# Mutating a nanobody against a bacterial CBS domain protein

The starting design is a nanobody that lays all three CDRs against a bacterial CBS domain-containing protein. Structures and outcomes alike are computed, so every statement about binding is a prediction rather than a measurement.

Target: MLHIRDIMTTRVATVSMDDRLSVIKEIFEQAHFRHLLVLEEEELVGVISDRDLFRAISPYLDSEAEMSRDTETLNRRAHQIMSRHPITIAPQLTVREGVKLMLEKNVSCLPVLENGALVGIISWKDLLRAALDSDAF

Starting nanobody, numbered sequentially: QLQLVESGGGLVQPGGSLRLSCEASGFTFSISLVYWYRQAPGKQRELVAFIFSNGSPNYADSVKGRFTISRDNAKNTVYLQMNSLRPEDTAIYYCAKYTLENLRVETYWGKGTPVTVSS

Backbone model:
């Protein structure tokens, strides 16, 4: 029986509530993270996906679509675009319970908390890999 | 080792101009954002401008139209051209680079270059 702690990613990138979107954009562009967890004094307060970031700034590809508003948006802070009150999961729950929770809450990732402390993150990719390794297919 | 070295500060009269330079080393400059901040006596450090790797600038409202940020990737240098200077522009000017270190955002600061605008 696989549990969340067995498949979760423990190396989780975090930002503070007051980090500018320009910094967050640089992180997403230079690293392979799909999500960043937002902390306020070590407490998890939100999540930002790369999709959330690009939706908050212009999604257009050429330089003519890059508007003055997009530049102003990059001066905004993480807390202004983050998803608040993220749905979380405990590390002792099963992978099946994790899949069920993600489907029921329509979320793409779950921060993993143990006794109020952030210990990891789990995504659809982690869950699908675990299903593949478990002979479920 | 990441290093940022500012230069070009000094004493100037209101309405005058200065050009600040920030020479960088220890990271891949051509793909990095670089920031200019300033800190007036008794005030918190505030953002002045930043520049994307492709040269696209961003400015604080207080300096728009008076300051121009630019970069020269061949020299690993960012410039801040400051025109129409006012006494309220008096501050120590710092360049900064944000990095992801130990999975957290860290800020590297230069030593700063002082700018004084007074008659």
């Amino acid at each position: 029986m696989l549990h969340i702690r067995d498949i979760m990613t423990t190396r989780v990138a975090t930002v503070s509530m007051d980090d500018r979107l320009s910094v967050i954009k640089e992180i997403f562009e230079q690293a392979h993270f799909r999500h960043l967890l937002v902390l306020e004094e070590e407490e998890l307060v939100g999540v930002i996906s790369d999709r959330d970031l690009f939706r908050a700034i212009s999604p257009y590809l050429d330089s003519e679509a890059e508007m003055s508003r997009d530049t102003e948006t990059l001066n905004r802070r993480a807390h202004q675009i983050m998803s608040r009150h993220p749905i979380t999961i405990a590390p002792q729950l099963t992978v099946r319970e994790g899949v069920k929770l993600m489907l029921e809450k329509n979320v793409s990732c779950l921060p993993v908390l143990e006794n109020g402390a952030l210990v990891g993150i789990i995504s659809w990719k982690d869950l699908l890999r675990a299903a593949l390794d478990s002979d479920a297919f | 080792q990441l290093q940022l070295v500012e230069s070009g500060g000094g004493l100037v009269q209101p309405g005058g101009s200065l050009r600040l330079s920030c020479e960088a080393s220890g990271f891949t400059f051509s793909i990095s954002l670089v920031y200019w901040y300033r800190q007036a006596p008794g005030k918190q450090r505030e953002l002045v401008a930043f520049i994307f790797s492709n040269g696209s600038p961003n400015y604080a409202d207080s300096v728009k139209g008076r300051f121009t940020i630019s970069r020269d990737n061949a020299k690993n240098t960012v410039y801040l051209q400051m025109n129409s200077l006012r006494p309220e522009d008096t501050a120590i000017y710092y360049c900064a680079k944000y990095t992801l270190e130990n999975l957290r955002v860290e800020t590297y600061w230069g030593k700063g270059t002082p700018v004084t605008v007074s008659s």

CDR1 follows the target helix bearing Ser22, Glu26 and Gln30, while CDR2 reaches target Thr71 and Leu74. CDR3 covers a largely hydrophobic patch, and its Lys97 and Arg104 form salt bridges with target Glu26 and Glu42. Each mutant is made from the incumbent, the best design so far.

## L33H, F50I and Y98V

This mutant ranks far worse. In the incumbent, binder Leu33 rests against target Ser22 and Glu26, Phe50 against Ser22 and Leu74, and Tyr98 against Val23. Losing two aromatic rings and adding polarity could spoil that fit, but there is no reliable pose to check.

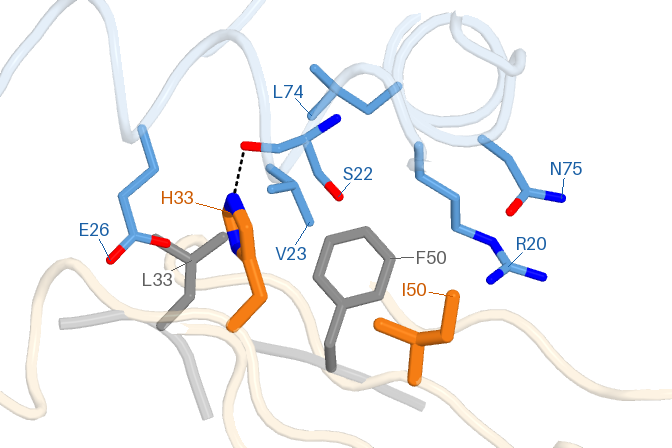
L33H and F50I near target Ser22, Glu26 and Leu74, with old side chains gray, new ones orange and target residues blue. Here and below, any dashes link polar atoms that lie close in one sampled model; the text counts only contacts that most of the models share.

## Y35M

The modelled interaction gets much weaker. Binder Tyr35 hydrogen-bonds to target Ser22, and methionine offers neither its hydroxyl nor its rigid ring. Either loss might matter, as the mutant cannot be placed with confidence.

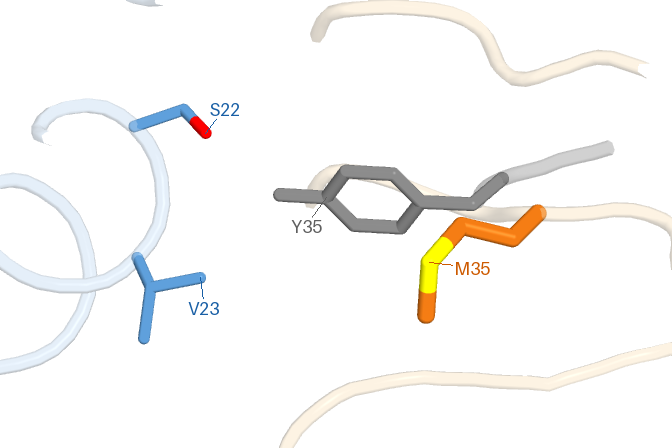
Y35M beside target Ser22 and Val23.

## I31H, N58S and V105H

The trio comes out far behind in the prediction, with no dependable pose. Binder Ile31 normally bonds through backbone to target Gln30, Asn58 touches Thr71, and Val105 sits against Asp19 and Val23. Histidine may be too bulky for the valine's site, though its effect is not isolated.

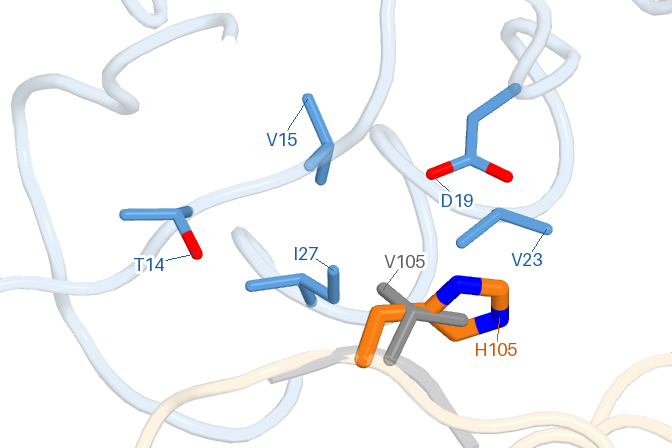
V105H among target Val15, Asp19 and Val23.

## Y59N, L103S and R104L

This is a much poorer predicted binder, and its placement is uncertain. Binder Tyr59 has no consistent contact, but Leu103 covers target Arg11, Val12 and Ala13 and pairs backbones with Thr14. Serine would shrink that cover, while leucine at 104 cannot keep the salt bridge to target Glu42.

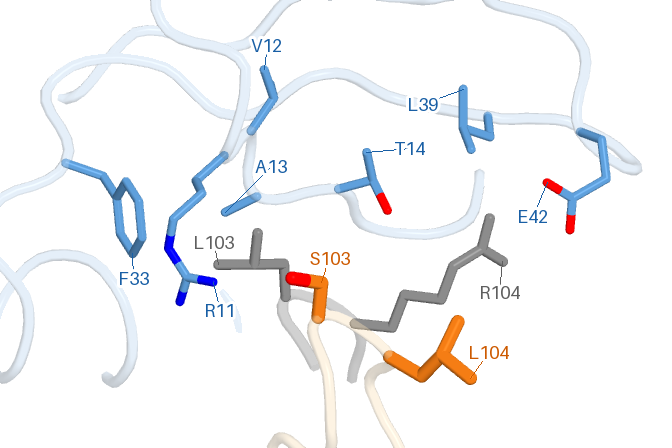
L103S and R104L laid onto the earlier pose, near target Arg11 to Thr14 and Glu42.

## Y35F, F50D and R104K

Together these are predicted to be strongly deleterious. The binder loses its hydroxyl for target Ser22 and puts a carboxylate where a ring met Leu74, plausibly a costly place to bury charge. Lysine retains the charge suited to target Glu42, but no trustworthy pose shows whether they pair.

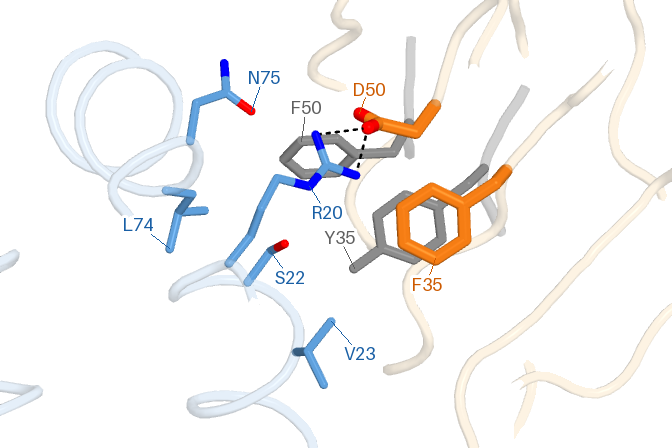
F50D and Y35F near target Ser22, Val23 and Leu74.

## I31G, L33V and P57T

This mutant ranks better and becomes the incumbent. Binder Gly31 preserves the backbone hydrogen bond to target Gln30, and the shorter Val33 keeps Glu26 while giving up Ser22. Binder Thr57 makes a backbone hydrogen bond to target Thr71, which proline, lacking an amide hydrogen, only grazed.

Nearby, binder Phe50 gains target Asn75, Phe52 gains Ser22, and Asn54 bonds to Asp62. CDR2 seems to settle more closely, although no single mutation can take the credit.

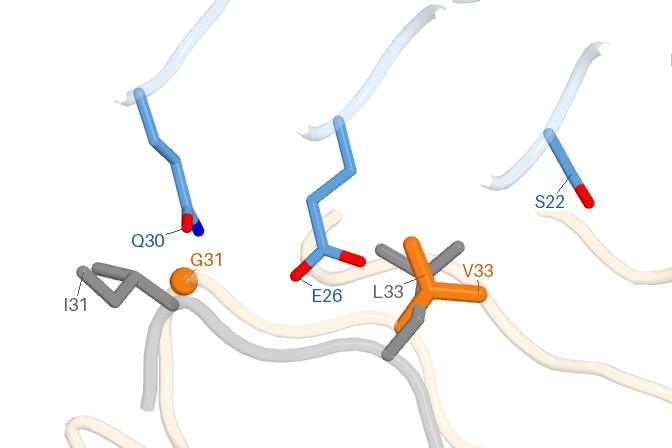
L33V and I31G along target Ser22, Glu26 and Gln30.

## L100V

The prediction puts this mutant far behind. Binder Leu100 nestles among target Ala13, Ile27 and Phe33. Valine is also hydrophobic but probably too short to fill that space, an inference made without a reliable mutant pose.

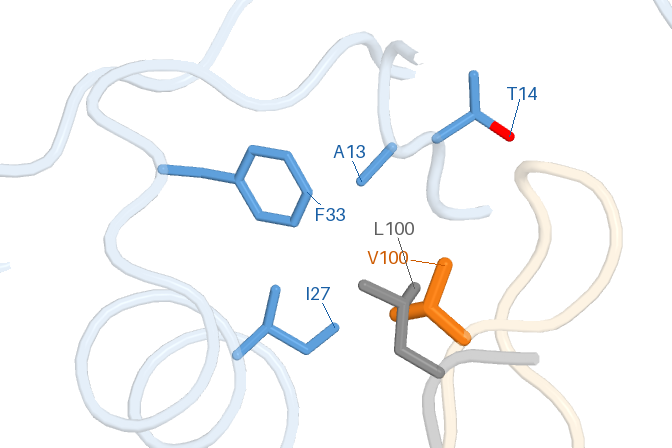
L100V facing target Ala13, Ile27 and Phe33.

## G31I and E106V

The pair is predicted to be beneficial, and both mutations carry forward. Restored binder Ile31 keeps the backbone bond to target Gln30 and adds packing that glycine cannot supply. Position 106 makes no lasting contact either way, so the packing is the visible explanation, though an indirect contribution from valine remains possible.

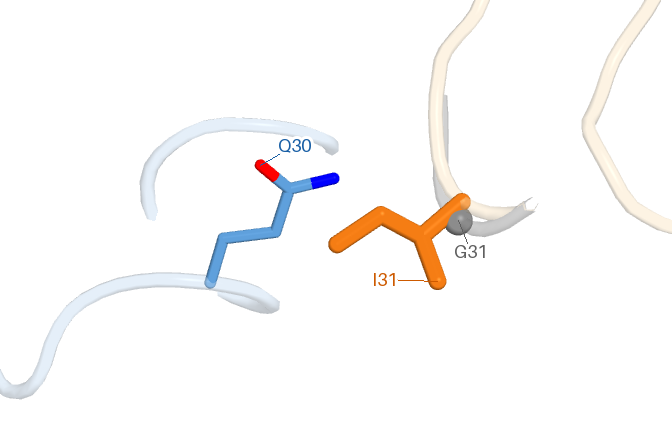
G31I beside target Gln30.

## F29S and F52T

This combination is predicted to be neutral, so the incumbent stays. Binder position 29 lies off the interface, and Thr52 only brushes target Glu26 and Leu74, whereas phenylalanine pressed on Ser22 and Leu74. CDR1 trades target Gln30 for new contacts with Val23, Glu26 and Ile27, so gains and losses may cancel.

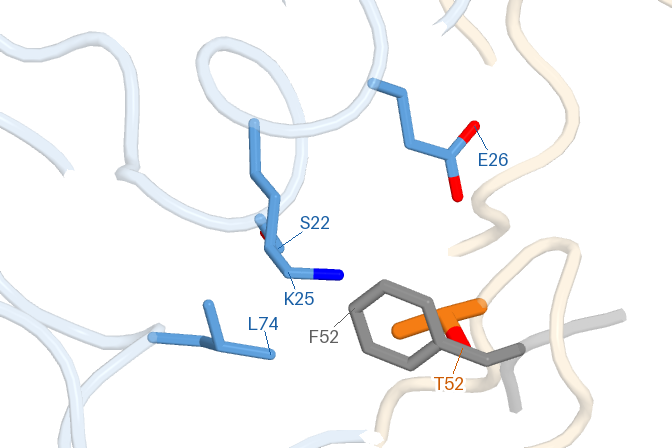
F52T near target Ser22, Glu26 and Leu74.

## S32G

This mutant ranks far worse. Binder Ser32 hardly reaches target Glu26, while glycine takes over the backbone bond to Gln30. Binder Ile31 shifts to target Glu26 and Ile27, and framework Leu47 loses target Arg20. Serine may therefore help shape the loop, which glycine would loosen.

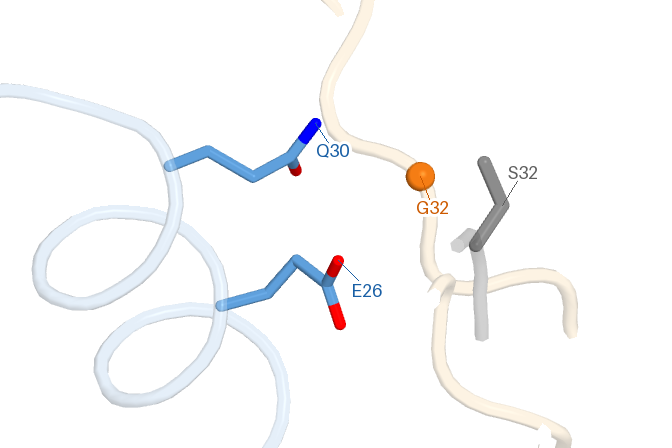
S32G near target Glu26 and Gln30.

## V33T, L103N and R104I

The modelled interaction weakens sharply, leaving no convincing pose. Polar groups replace hydrocarbon where binder Val33 meets target Glu26 and where Leu103 covers Arg11 to Ala13 and Phe33. Isoleucine also cannot reproduce the bonds from binder Arg104 to target Thr14 and Glu42. Any of these could contribute.

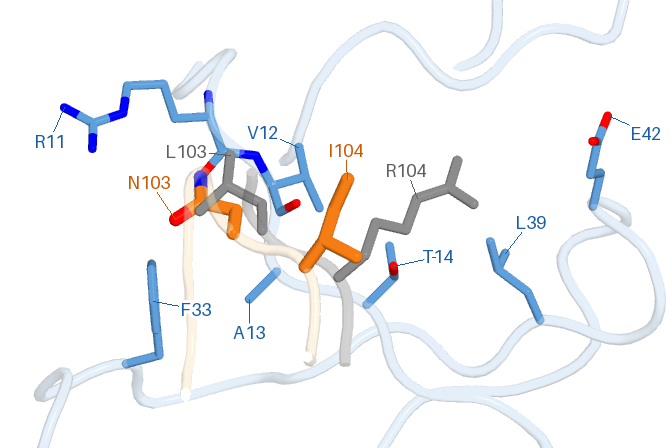
L103N and R104I near target Ala13, Thr14, Phe33 and Glu42.

## S56D

The mutant ranks about level and is not kept. Binder Ser56 hydrogen-bonds to target Glu66, whereas aspartate, perhaps repelled, finds no steady partner. Neighbouring bonds to target Asp62 and Thr71 also disappear, so the contacts do not explain the unchanged rank.

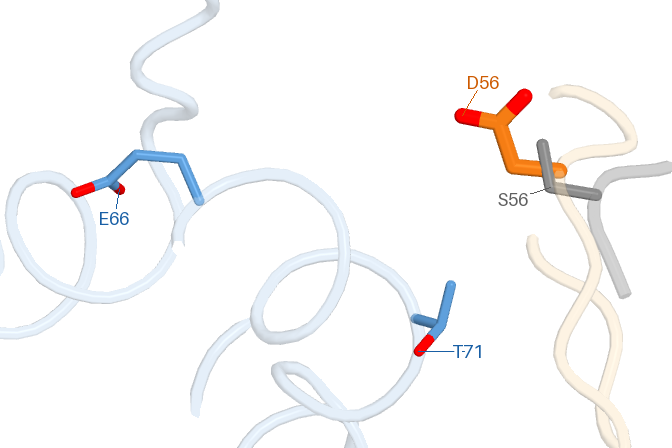
S56D near target Glu66 and Thr71.

## F52T

Alone, this mutation comes out ahead in the prediction and joins the incumbent. Binder Thr52 gives up the ring's packing on target Ser22 and only skims Leu74. However, binder Asn54 now packs against target Asp62, and binder Asp61 no longer sits near the like-charged target Glu72.

A smaller residue may let CDR2 seat more comfortably. The earlier neutral result suggests that F29S offsets this benefit.

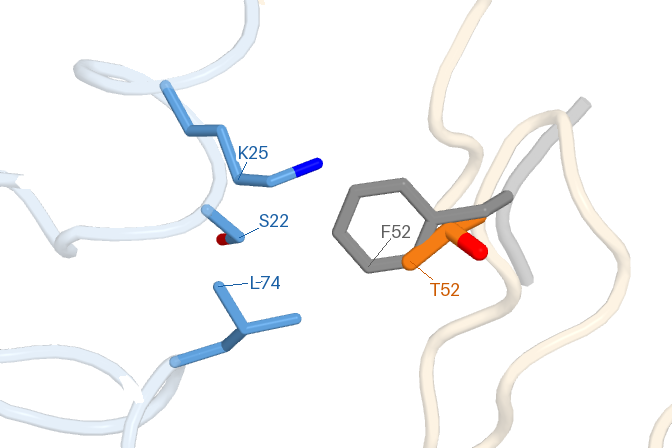
F52T near target Ser22, Lys25 and Leu74.

## V33L and F50I

The result is a much poorer predicted binder. Binder Leu33 spreads over target Ser22, Val23 and Glu26 but loses its backbone bond, and Ile50 makes only glancing contacts where the ring covered Ser22 and Leu74.

Although binder Ser53 picks up target Glu26, the Lys97 salt bridge to that residue goes, as does the bond from binder Ile31 to target Gln30. Redistributing bulk here seems to disturb the fit along the helix.

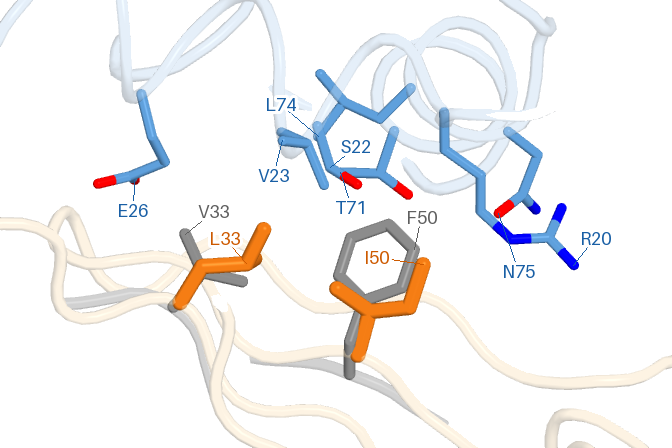
V33L and F50I near target Ser22, Val23, Glu26 and Leu74.

## S56N and L100V

These mutations are predicted to be highly deleterious. Binder Asn56 keeps the hydrogen bond to target Glu66 and packs there and on Thr71, but drops Asp62. Binder Val100 reaches only target Ile27, losing Ala13 and Phe33, and binder Leu103 also loses Ala13. Since L100V alone ranked far worse, it is the likelier cause.

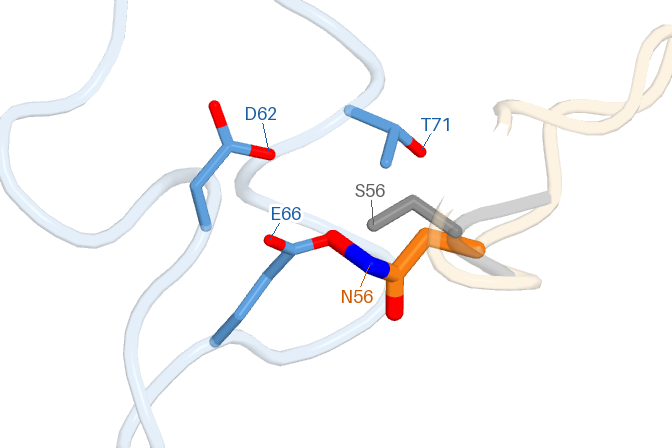
S56N near target Asp62, Glu66 and Thr71.

## Y35F, Y98L and L103Y

This mutant falls far behind in the prediction and cannot be positioned reliably. It removes the binder hydroxyl that bonds to target Ser22 and the ring lying on Val23. Tyrosine may also crowd the site of binder Leu103, but the three effects cannot be separated.

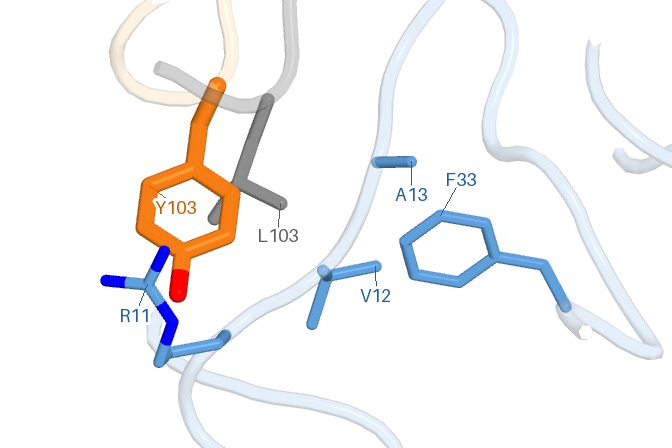
L103Y laid onto the earlier pose, beside target Arg11, Val12, Ala13 and Phe33.

## L100R

Arginine here ranks far worse. The nanobody adopts a different pose, in which its Arg100 forms salt bridges with target Asp62 and Glu66 instead of covering Ala13, Ile27 and Phe33. The hydrophobic patch presumably disfavors charge, and the new pairings do not appear to compensate.

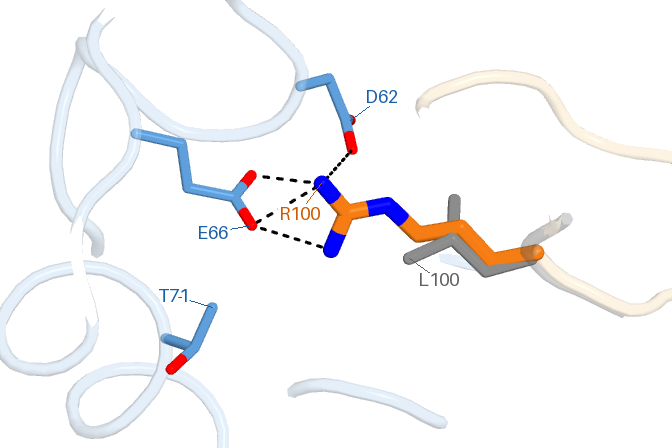
L100R with the old binder laid onto the new pose, near target Asp62, Glu66 and Thr71.

## The design with L33V, F52T, P57T and E106V

The best design overall is the incumbent produced by F52T alone, a far better predicted binder than the start, with a confidently modelled interface. Position 31 is back to its original isoleucine.

Final nanobody: QLQLVESGGGLVQPGGSLRLSCEASGFTFSISVVYWYRQAPGKQRELVAFITSNGSTNYADSVKGRFTISRDNAKNTVYLQMNSLRPEDTAIYYCAKYTLENLRVVTYWGKGTPVTVSS

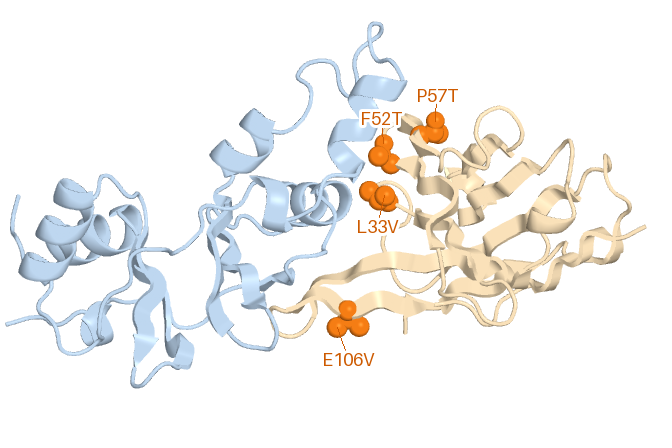
The final complex, with the target pale blue, the binder pale orange and side chains that differ from the start as orange spheres.

## What this target wants

The predictions favor leucine at binder position 100, long enough to span target Ala13, Ile27 and Phe33, and tyrosine at 35 to hydrogen-bond with Ser22. Combined mutations suggest, less directly, keeping aromatic Phe50 and Tyr98, aliphatic Leu103 and Val105, and positive Arg104 opposite target Glu42. Binder Lys97 pairs with target Glu26 but is never varied.

In CDR1 and CDR2, the favored binder has Ile31 and compact Val33 along the target helix, a small threonine at 52, neutral hydrogen-bond donors facing target Asp62 and Glu66, and a backbone at 57 able to bond with Thr71. The predictions argue against shortening or charging position 100, putting glycine at 32, or stripping the rings and hydrophobic side chains at the center of the interface.